The most distinctive residue on this surface is a helical glutamate: a single acidic side chain, with a tyrosine and two arginines further along the helix. The target is an activator of HSP90 ATPase from Micrococcales, possibly one domain of a longer protein, and the binder is an antibody Fv made of a VH and a VL chain. All structures and outcomes here are computed, not measured: each reported effect rests on how a structure prediction model scores the interface.

Target sequence: MRASRDSVSVAHVVAVTPDVVWRALTVDRVAWWPDLRFDAAVGATVAETWIEAGRQRQAHGIVTRCEEPGVLAFRWREDGWAAPLEVTFRLEPHGAATSVTITETGFRHAGVPPTLADEHEEGWSYHLTRLARACGMIEAYRPRIERTP

Starting design, VH then VL: VH: EVQLQESGPSLVKPSQTLSLTCSVTGDSLSADWWSWIRKFPGNKLEYMGYIGISGGTRYHPSLKSRISITRDTSKNQHYLQLSSVTTEDTATYYCANIFFDYWGEGTLVTVSA VL: DIVLTQSPATLSVTPGDSVSLSCRASQSIYKFLHWYQQKSHESPRLLIKYANILESGIPSRFSGSGSGTDFTLSINSVETEDFGMYFCQQEQKMPYTFGGGTKLEIK

Folding the sequences together gives this model.
């Protein structure tokens, strides 16, 4: 008997402030993760589409928390799952940087393949790296504010 | 600093399997997504695929039936196999991380009878 | 896949000339565009990241501009060490793709 885990968690320290990370995750997400769509508001629909083995797959959900700049959460599922998974982004100040933690829970009750948690952990690690890189792109795009002595 | 180096045969006959090794060395190695890229005569670059931190792979659709990327994490090595090669597979092969922050030196593989 | 079209294919110049190399994307890639230099028998070397940020250790005669679909790499006063291939590469959407390259050669 092999028990699948109920949750995955990945974390990364990003060398920008929580407000910059929040902007990348919400307003600017279309630039680096266009296949994940939601407005940053509680009750907004969540959708993701992707291609797997030549077939289009979809997940749908609802934003459950939106506490700028610190917490964004949503539930999502594919058709045929017994229950949704819950995803939480936590953005905590870490000096001049931000500690970003992504947690997804509910795998044991979702009726999903036993390998899904491992696949999602890999996926969240990838997307967290993309978020960190996108934060670098946002900083480079910002107009400089010049102040004369 | 992270360094990558490709190794393997420089000449492969048509219909055989091309096999290359990428060795990763450095001061402080962490898990990464490792990819293979090739440059054809005429300077066209083609992304071939990668192996992820958990061992999952993703391949360019045009190569899906012929490509295999594997790894040995205890050796800090990952491997490319490309089966059923033709002269059109003649190229310089590079390993890199998925974001192309680190590149190997490249190795020329010629496919010739 | 996002197609990157580089022009011209070849650019012949004399050391001291200033030049511009073009990269055009088939769809918006915002500023997720990088420029690489590759000299004969060497691996690609990152010059410019995110369209306009100069990589550490790269001479200031190199600069980049653009966003969306149209991007330019500029070299002010080409030096003999600058001859070689130049590639653009997009990081907006997998699969990450490369342009066909511009060969910078001595006239």
């Amino acid at each position: 008997m092999r028990a699948s885990r109920d949750s995955v968690s990945v974390a990364h320290v990003v060398a920008v402030t929580p407000d910059v990370v929040w902007r990348a995750l919400t307003v600017d997400r279309v630039a680096w993760w266009p296949d994940l769509r939601f407005d940053a508001a509680v009750g907004a629909t969540v959708a993701e589409t992707w291609i797997e083995a030549g077939r289009q797959r979809q997940a749908h959900g609802i934003v459950t928390r939106c506490e700028e700049p610190g917490v964004l959460a949503f539930r999502w599922r594919e058709d045929g799952w017994a229950a949704p998974l819950e995803v939480t982004f936590r953005l905590e100040p870490h000096g001049a940087a931000t500690s970003v933690t992504i947690t997804e829970t509910g795998f044991r009750h979702a009726g999903v393949p036993p390998t899904l948690a491992d696949e999602h952990e890999e996926g969240w690690s990838y997307h967290l790296t993309r978020l960190a890189r996108a934060c670098g792109m946002i900083e480079a795009y910002r107009p400089r504010i010049e102040r004369t002595p | 600093e992270v360094q990558l180096q490709e190794s393997g045969p420089s000449l492969v006959k048509p219909s055989q399997t091309l096999s290359l090794t990428c060795s990763v060395t450095g001061d402080s190695l962490s898990a990464d997504w490792w990819s293979w890229i090739r440059k054809f005569p005429g300077n066209k670059l083609e992304y071939m695929g990668y192996i992820g931190i958990s061992g999952g792979t993703r391949y360019h659709p045009s190569l899906k039936s012929r490509i295999s990327i594997t790894r040995d994490t205890s050796k800090n090595q990952h491997y490319l196999q490309l089966s059923s090669v033709t002269t059109e597979d003649t190229a310089t092969y590079y390993c890199a991380n998925i974001f192309f922050d680190y590149w190997g030196e490249g190795t020329l593989v010629t496919v010739s009878a | 896949d996002i197609v990157l079209t580089q022009s011209p294919a070849t650019l012949s110049v004399t050391p001291g000339d200033s030049v511009s190399l073009s990269c055009r994307a088939s769809q918006s890639i915002y500023k997720f565009l990088h420029w690489y230099q590759q000299k004969s028998h060497e691996s690609p070397r990152l010059l410019i990241k995110y369209a306009n940020i100069l990589e550490s250790g790269i001479p200031s005669r190199f600069s980049g501009s653009g966003s969306g679909t149209d991007f330019t790499l500029s070299i002010n006063s080409v030096e003999t060490e600058d001859f070689g291939m130049y590639f653009c590469q997009q990081e907006q959407k997998m699969p990450y793709t490369f342009g066909g390259g511009t060969k910078l050669e001595i006239k």

Numbering runs sequentially along each chain as shown, so it may differ from standard antibody schemes. The glutamate is target Glu122. In the starting model, VH Trp33, Ile53 and Ser54 gather around it. VH Phe99 lies over target Tyr126, Thr129, Arg130 and Arg133, while VH Asp101 and VL Glu91 form salt bridges with the arginines. The rest of the VL covers a greasier area around target Ala31, Trp32, Met137 and Ala140. Each mutant below starts from the best design so far.

## Trial 1: VH Trp33 and VL Glu91

What happens if a large aromatic in CDR-H1 becomes a small aliphatic, and an acid in CDR-L3 becomes a base? The mutant is VH Trp33Val + VL Glu91Lys.

Result: the pair is predicted to destabilize the complex severely, so the starting design remains the best design so far. Trp33 had hydrogen-bonded to target Glu122 and packed on Glu122, Ser125 and Tyr126. Glu91 had paired with target Arg130 and Arg133. The mutant's interface is too uncertain to read. A likely contributor is charge: lysine would put a positive group where two target arginines already sit.

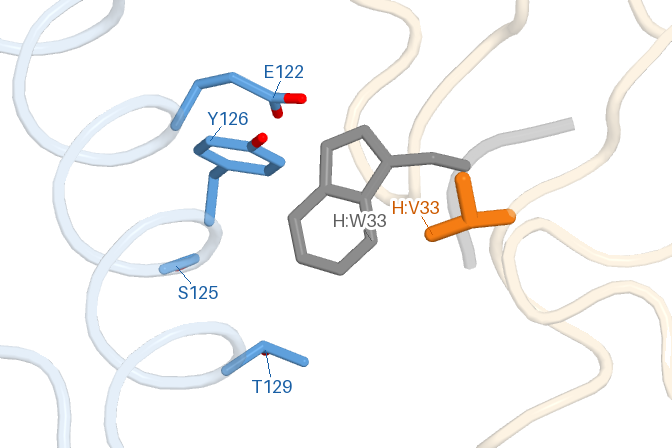
Close-up of VH Trp33Val laid onto the earlier pose, old side chain gray, new one orange, and target Glu122, Ser125, Tyr126 and Thr129 blue. The close-ups each come from a single predicted structure, whose polar contacts are dashed; the discussion ignores those that don't recur across predictions.

## Trial 2: VH Gly52 and Phe99

Can CDR-H2 carry a lysine near the target's glutamate while CDR-H3 swaps its phenylalanine for leucine? The mutant is VH Gly52Lys + Phe99Leu.

Result: it underperforms in silico by a wide margin and is not carried forward. Gly52 had made only marginal contact with target Glu122, whereas Phe99 covered Tyr126, Thr129, Arg130 and Arg133. No reliable new contacts can be listed. Leucine is greasy but lacks an aromatic ring, which may matter beside a tyrosine and two arginines; the lysine's share remains unknown.

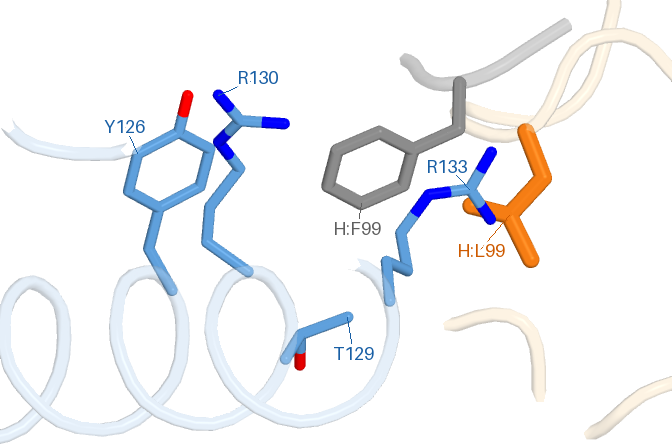
Close-up of VH Phe99Leu laid onto the earlier pose, with target Tyr126, Thr129, Arg130 and Arg133.

## Trial 3: VH Phe99 and VL Ile53

What if Phe99 shrinks to a small polar residue while CDR-L2 gains a ring? The mutant is VH Phe99Ser + VL Ile53Phe.

Result: predicted binding is much weaker, and the starting design still leads. Phe99 had its broad contact with the tyrosine and arginines; VL Ile53 had packed on target Ala140. The model does not place the mutant's interface with confidence. Serine offers far less surface than phenylalanine, a plausible reason for the drop, though the VL mutation could also contribute.

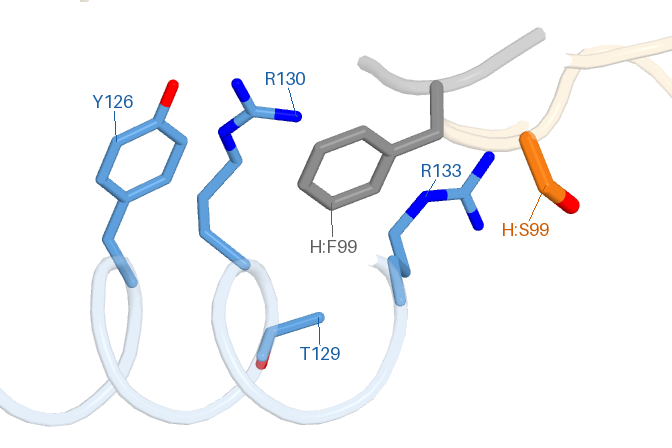
Close-up of VH Phe99Ser laid onto the earlier pose, with target Tyr126, Thr129, Arg130 and Arg133.

## Trial 4: VL Tyr50 and Ile53

Would CDR-L2 do better with a long charged side chain and a bulkier aromatic? The mutant is VL Tyr50Arg + Ile53Trp.

Result: the combination is computed to be strongly unfavorable, so nothing changes in the best design so far. Tyr50 had packed on target Met137 and Ile53 on Ala140. The new arrangement is unresolved. One possibility is that a charged arginine suits the methionine less well than an aromatic ring; the trial cannot separate this from the effect of the tryptophan.

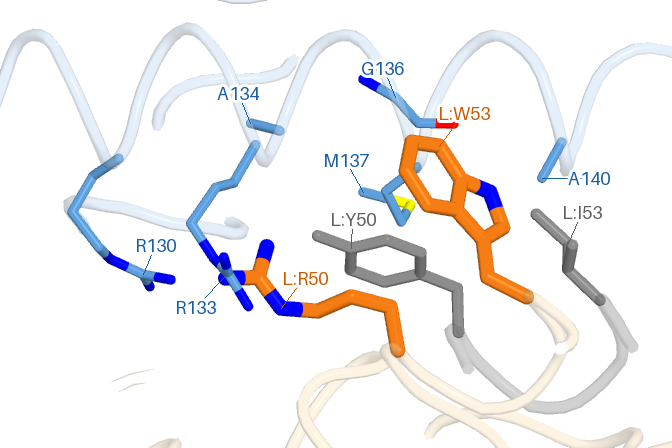
Close-up of VL Tyr50Arg and Ile53Trp laid onto the earlier pose, with target Arg130, Arg133, Ala134, Gly136, Met137 and Ala140.

## Trial 5: VH Trp33 and Ser54

Can tyrosine stand in for Trp33 if CDR-H2 also receives a longer polar side chain? The mutant is VH Trp33Tyr + Ser54Gln.

Result: it is expected to reduce affinity, clearly but less drastically than the earlier mutants, and is set aside. Here the interface can be read. Tyr33 keeps the hydrogen bond to target Glu122, adds one to the backbone of Tyr126, and packs on Ser125, Tyr126 and Thr129. Gln54 keeps its backbone hydrogen bond to Glu122, reaches Ser125 and also touches Glu121. VH Gly55 and Gly56 add backbone hydrogen bonds to Glu122, and VH Ile98 packs on Tyr126. Against that, VH Phe99 and VL Met94 lose their packing on Tyr126. The added polar contacts may not repay that lost packing.

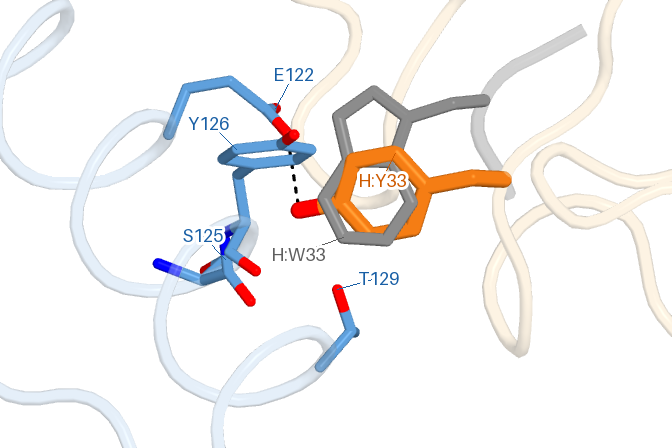
Close-up of VH Trp33Tyr, with target Glu122, Ser125, Tyr126 and Thr129.

## Trial 6: VH Phe99 and VL Lys31

How does the interface fare with no side chain at position 99 and a neutral one at VL 31, in CDR-L1? The mutant is VH Phe99Gly + VL Lys31Ile.

Result: it is predicted to destabilize the complex badly, leaving the starting design in front. Phe99 had spanned target Tyr126 to Arg133, and Lys31 had packed on Met137 and Tyr141. Neither replacement has a trustworthy set of contacts. Glycine removes the whole aromatic group, which probably costs packing; the effect of losing the lysine's charge is not isolated.

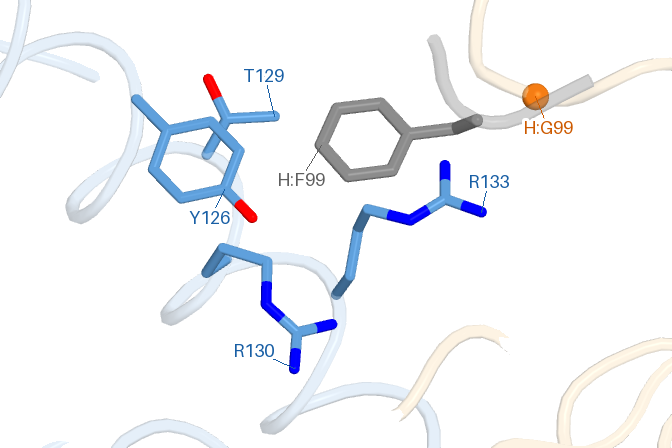
Close-up of VH Phe99Gly laid onto the earlier pose, with target Tyr126, Thr129, Arg130 and Arg133.

## Trial 7: VH Gly52 and VL Gln92

Could an amide be added in CDR-H2 while another is replaced by a phenol in CDR-L3? The mutant is VH Gly52Gln + VL Gln92Tyr.

Result: predicted binding is far weaker, and the mutant is dropped. The side chain of Gln92 had hydrogen-bonded to the backbone of target Ala31, and its own backbone to Arg130. Gly52 had lain only at the edge of Glu122. The model is unsure of what replaces these contacts. Tyrosine is bulkier and has no amide, so it may not fit Gln92's role.

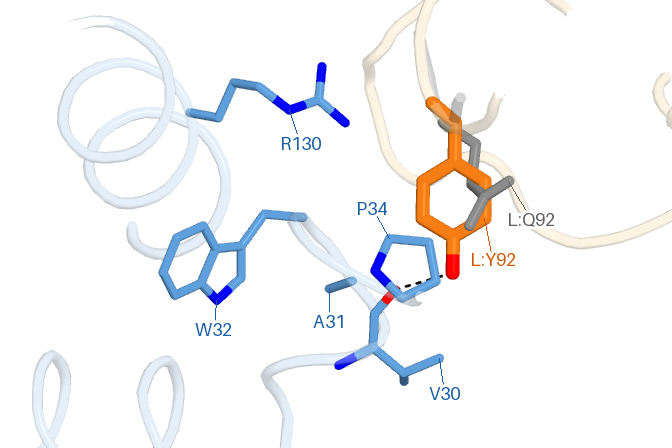
Close-up of VL Gln92Tyr, with target Val30, Ala31, Trp32, Pro34 and Arg130.

## Trial 8: VH Trp33 and VL Lys31

Is a polar group enough at VH 33, with a greasy one at VL 31? The mutant is VH Trp33Asn + VL Lys31Leu.

Result: it falls far behind in silico, and the starting design is kept. Trp33 had combined a hydrogen bond to target Glu122 with packing on Glu122, Ser125 and Tyr126; Lys31 had packed on Met137 and Tyr141. The mutant yields no dependable interface. Asparagine can still hydrogen-bond but has no aromatic surface, a likely part of the loss.

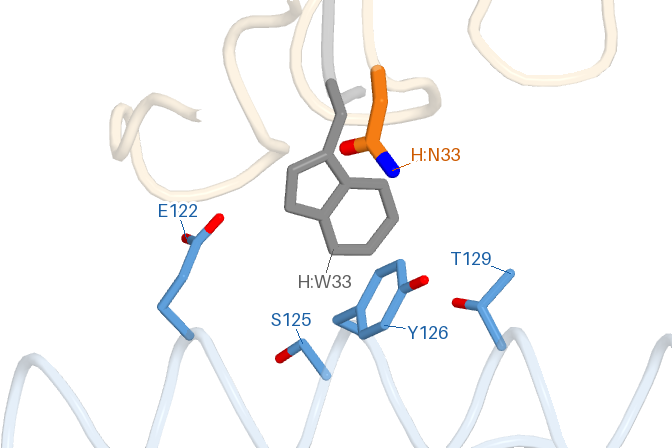
Close-up of VH Trp33Asn laid onto the earlier pose, with target Glu122, Ser125, Tyr126 and Thr129.

## Trial 9: VL Phe32 and Asn52

What does one added hydroxyl do in CDR-L1, alongside a shorter polar residue in CDR-L2? The mutant is VL Phe32Tyr + Asn52Ser.

Result: the pair is computed to be highly unfavorable and goes no further. Phe32 had packed on target Ala31, Trp32, Ala134 and Met137, while Asn52 had no steady contact with the target. The new contacts are not predicted confidently. Tyrosine keeps the aromatic ring, so the old contacts do not explain the size of the fall, nor which mutation drives it.

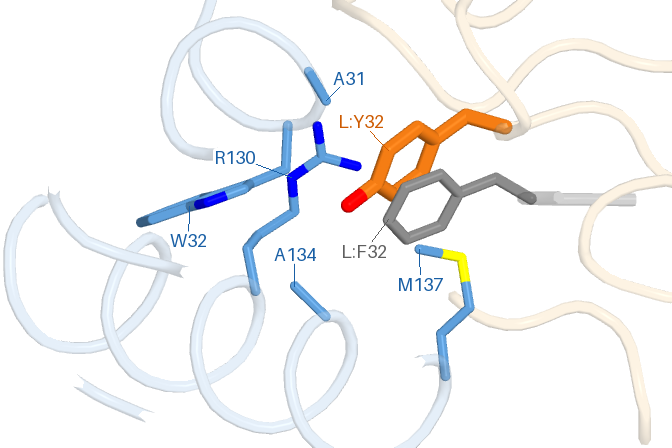
Close-up of VL Phe32Tyr, with target Ala31, Trp32, Arg130, Ala134 and Met137.

## Trial 10: VL Phe32 and Tyr96

Can the VL give up two aromatic rings, one in CDR-L1 and one in CDR-L3? The mutant is VL Phe32Ile + Tyr96Ala.

Result: it is expected to reduce affinity greatly, so the best design so far stands. Phe32 had covered target Ala31, Trp32, Ala134 and Met137, and Tyr96 had hydrogen-bonded to Tyr126. The mutant's binding arrangement is left unsettled. Alanine's side chain cannot form that hydrogen bond, which may account for some of the damage, with the loss of Phe32 mixed in.

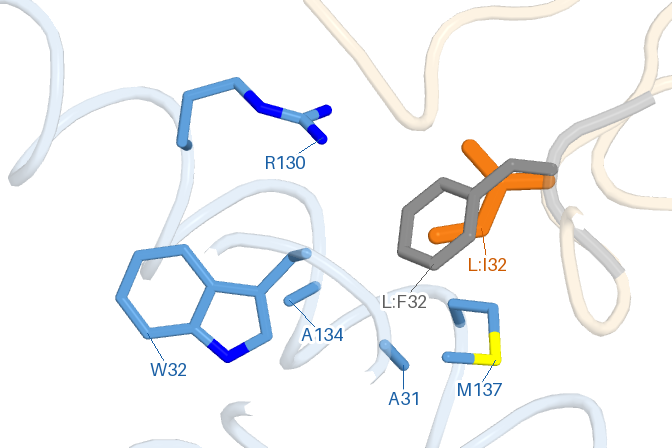
Close-up of VL Phe32Ile laid onto the earlier pose, with target Ala31, Trp32, Arg130, Ala134 and Met137.

## Trial 11: VH Gly52 and VL Tyr96

Would a ring in CDR-H2 find a place near the glutamate while Tyr96 shrinks to threonine? The mutant is VH Gly52Phe + VL Tyr96Thr.

Result: it is outperformed by a large margin in silico and is discarded. Gly52 had only brushed target Glu122; Tyr96 had supplied a hydrogen bond to Tyr126. The model offers no firm substitute for either. A bulky, nonpolar phenylalanine seems poorly matched to an acidic neighbor, but the threonine may be equally responsible.

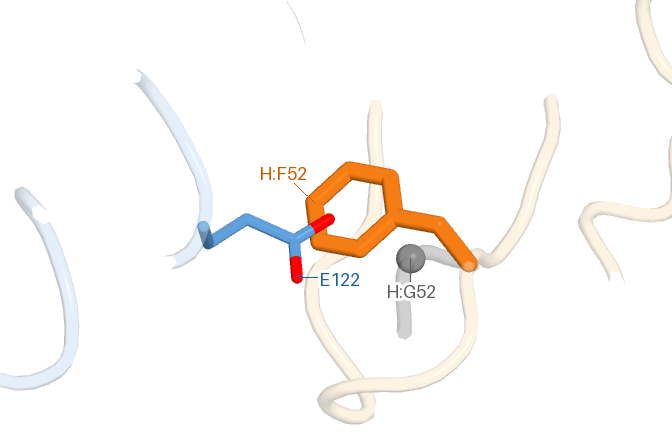
Close-up of VH Gly52Phe laid onto the earlier pose, with target Glu122.

## Trial 12: VH Ser30 and Ile53

What if the greasy residue beside Glu122 becomes a lysine, with a slightly larger residue in CDR-H1? The mutant is VH Ser30Thr + Ile53Lys.

Result: it outperforms the starting design in silico and becomes the best design so far. Lys53 keeps the backbone hydrogen bond to target Glu122 and gains one to Ser125, though Ile53's packing on Glu122 goes. VH Ser54 also loses packing on Glu122, and VL Met94 loses its packing on Tyr126. Residue 30 has no steady target contact before or after. A positive charge near an acid is a reasonable explanation, although no salt bridge is seen and the two mutations were not tested apart.

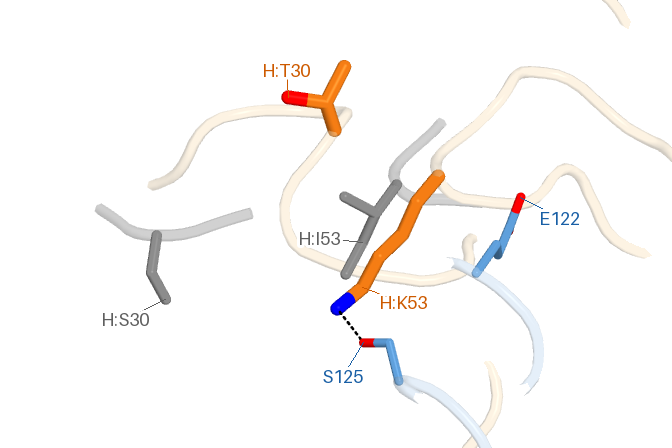
Close-up of VH Ile53Lys and Ser30Thr, with target Glu122 and Ser125.

## Trial 13: VH Phe99 and VL Tyr50

In this new background, can serine replace Phe99 while leucine replaces VL Tyr50? The mutant is VH Phe99Ser + VL Tyr50Leu.

Result: predicted binding drops steeply, and the design with Lys53 and Thr30 is retained. Phe99 still covered target Tyr126, Thr129, Arg130 and Arg133. Tyr50 now packed on Arg133 and Met137, with a backbone hydrogen bond to Tyr141. The mutant's contacts cannot be stated with confidence. Both changes remove an aromatic ring, a plausible shared cause.

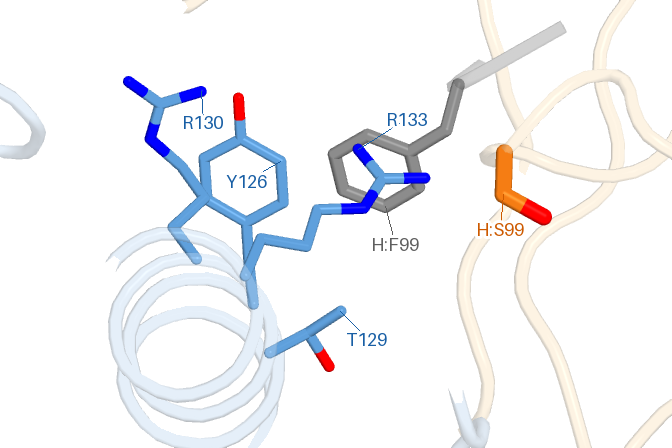
Close-up of VH Phe99Ser, with target Tyr126, Thr129, Arg130 and Arg133.

## Trial 14: VH Lys53 and VL Lys31

Are the two lysines needed for their charge, or only for their reach? The mutant is VH Lys53Gln + VL Lys31Phe.

Result: it is predicted to destabilize the complex strongly and is not carried forward. Yet the listed contacts hardly suffer. Gln53 keeps the backbone hydrogen bond to target Glu122 and the bond to Ser125, and even packs on Glu122. Phe31 packs on Met137 and Tyr141, as Lys31 did. Contacts therefore do not explain the result; the loss of two positive charges is one possibility.

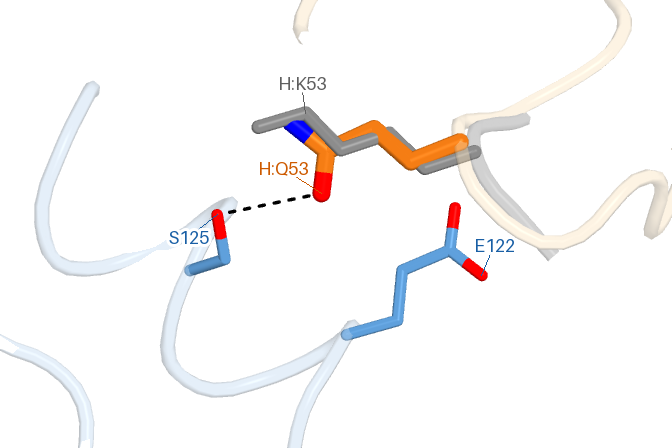
Close-up of VH Lys53Gln, with target Glu122 and Ser125.

## Trial 15: VH Phe99 and VL Phe32

Can an acid at VH 99 engage the arginines if VL 32 becomes leucine? The mutant is VH Phe99Asp + VL Phe32Leu.

Result: the pair is computed to be very unfavorable, and the best design so far is unchanged. Phe99 had packed across target Tyr126, Thr129, Arg130 and Arg133; Phe32 had packed on Ala31, Trp32, Ala134 and Met137. No dependable replacement contacts emerge. Aspartate has the opposite charge to arginine, but that may not make up for the aromatic surface lost at both positions.

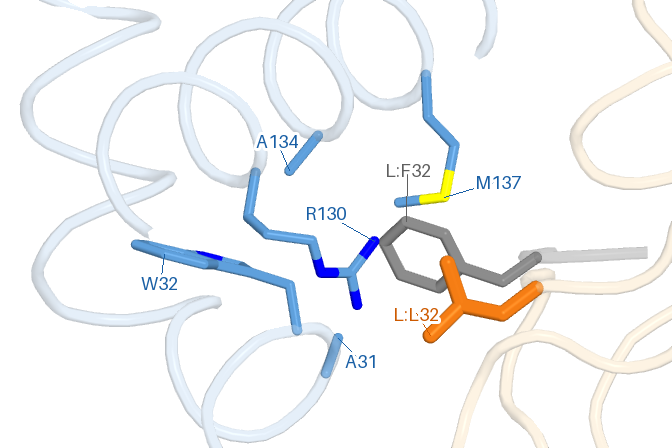
Close-up of VL Phe32Leu laid onto the earlier pose, with target Ala31, Trp32, Arg130, Ala134 and Met137.

## Trial 16: VH Ser54 and VL Phe32

What if each site changes only gently, by a methyl group in CDR-H2 and a hydroxyl in CDR-L1? The mutant is VH Ser54Thr + VL Phe32Tyr.

Result: the change is predicted to stabilize the complex, and this mutant becomes the best design so far. Thr54 keeps both hydrogen bonds to target Glu122 and adds packing on it. Tyr32 still packs on Ala31, Trp32 and Met137, but no longer on Ala134. Elsewhere, VL Lys93 gains a salt bridge with target Asp35, while VL Glu91 loses its salt bridge with Arg130. Keeping the core contacts while adding a few may explain the gain, which belongs to the pair as tested.

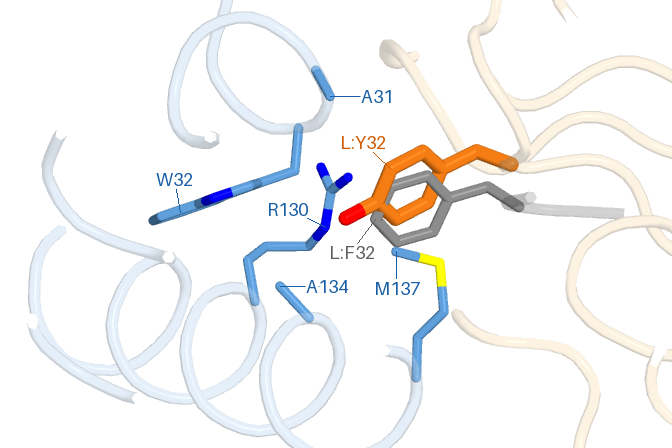
Close-up of VL Phe32Tyr, with target Ala31, Trp32, Arg130, Ala134 and Met137.

## The overall best

The last mutant is the overall best. It carries VH Ser30Thr + Ile53Lys + Ser54Thr and VL Phe32Tyr, and is predicted to bind far better than the starting design.

Final design, VH then VL: VH: EVQLQESGPSLVKPSQTLSLTCSVTGDSLTADWWSWIRKFPGNKLEYMGYIGKTGGTRYHPSLKSRISITRDTSKNQHYLQLSSVTTEDTATYYCANIFFDYWGEGTLVTVSA VL: DIVLTQSPATLSVTPGDSVSLSCRASQSIYKYLHWYQQKSHESPRLLIKYANILESGIPSRFSGSGSGTDFTLSINSVETEDFGMYFCQQEQKMPYTFGGGTKLEIK

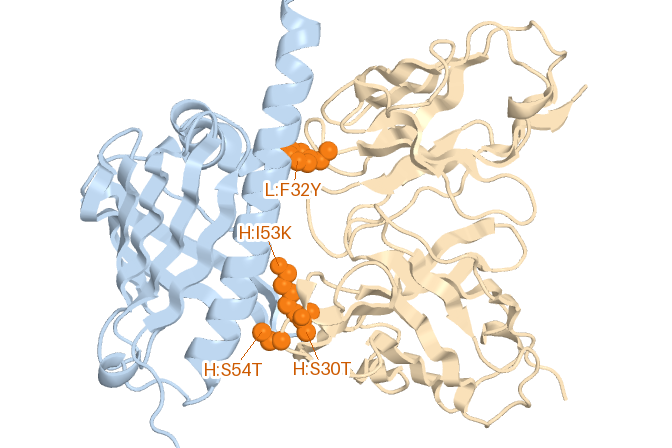
The whole final complex, target pale blue and binder pale orange, with the side chains that differ from the start as orange spheres.

## What this target wants from a binder

Around target Glu122, the predictions favor polar and positively charged partners in CDR-H2: lysine at VH 53 and threonine at VH 54, each tested with another mutation. VH 33 favors tryptophan; valine, asparagine and even tyrosine all came in mutants that scored worse. Replacing VH Gly52 with lysine, glutamine or phenylalanine never helped, though always with a second change.

Along target Tyr126, Arg130 and Arg133, keep the aromatic ring of VH Phe99. Leucine, serine, glycine and aspartate all appeared in much weaker predicted binders. VL Glu91 suits the arginines by charge, and its reversal to lysine is best avoided. VL Gln92 and Tyr96 supply hydrogen bonds that no tested mutant replaced successfully.

On the greasier side, VL 32 favors an aromatic. Tyrosine did well in one pairing and badly in another, so its value depends on its companions or the background, while isoleucine and leucine appeared only in losing mutants. The predictions also favor keeping VL Tyr50, Ile53 and Lys31, although none of their replacements was tested alone. The broad lesson is to hold the aromatic anchors, match charge to the glutamate and the arginines, and prefer small changes that preserve existing contacts.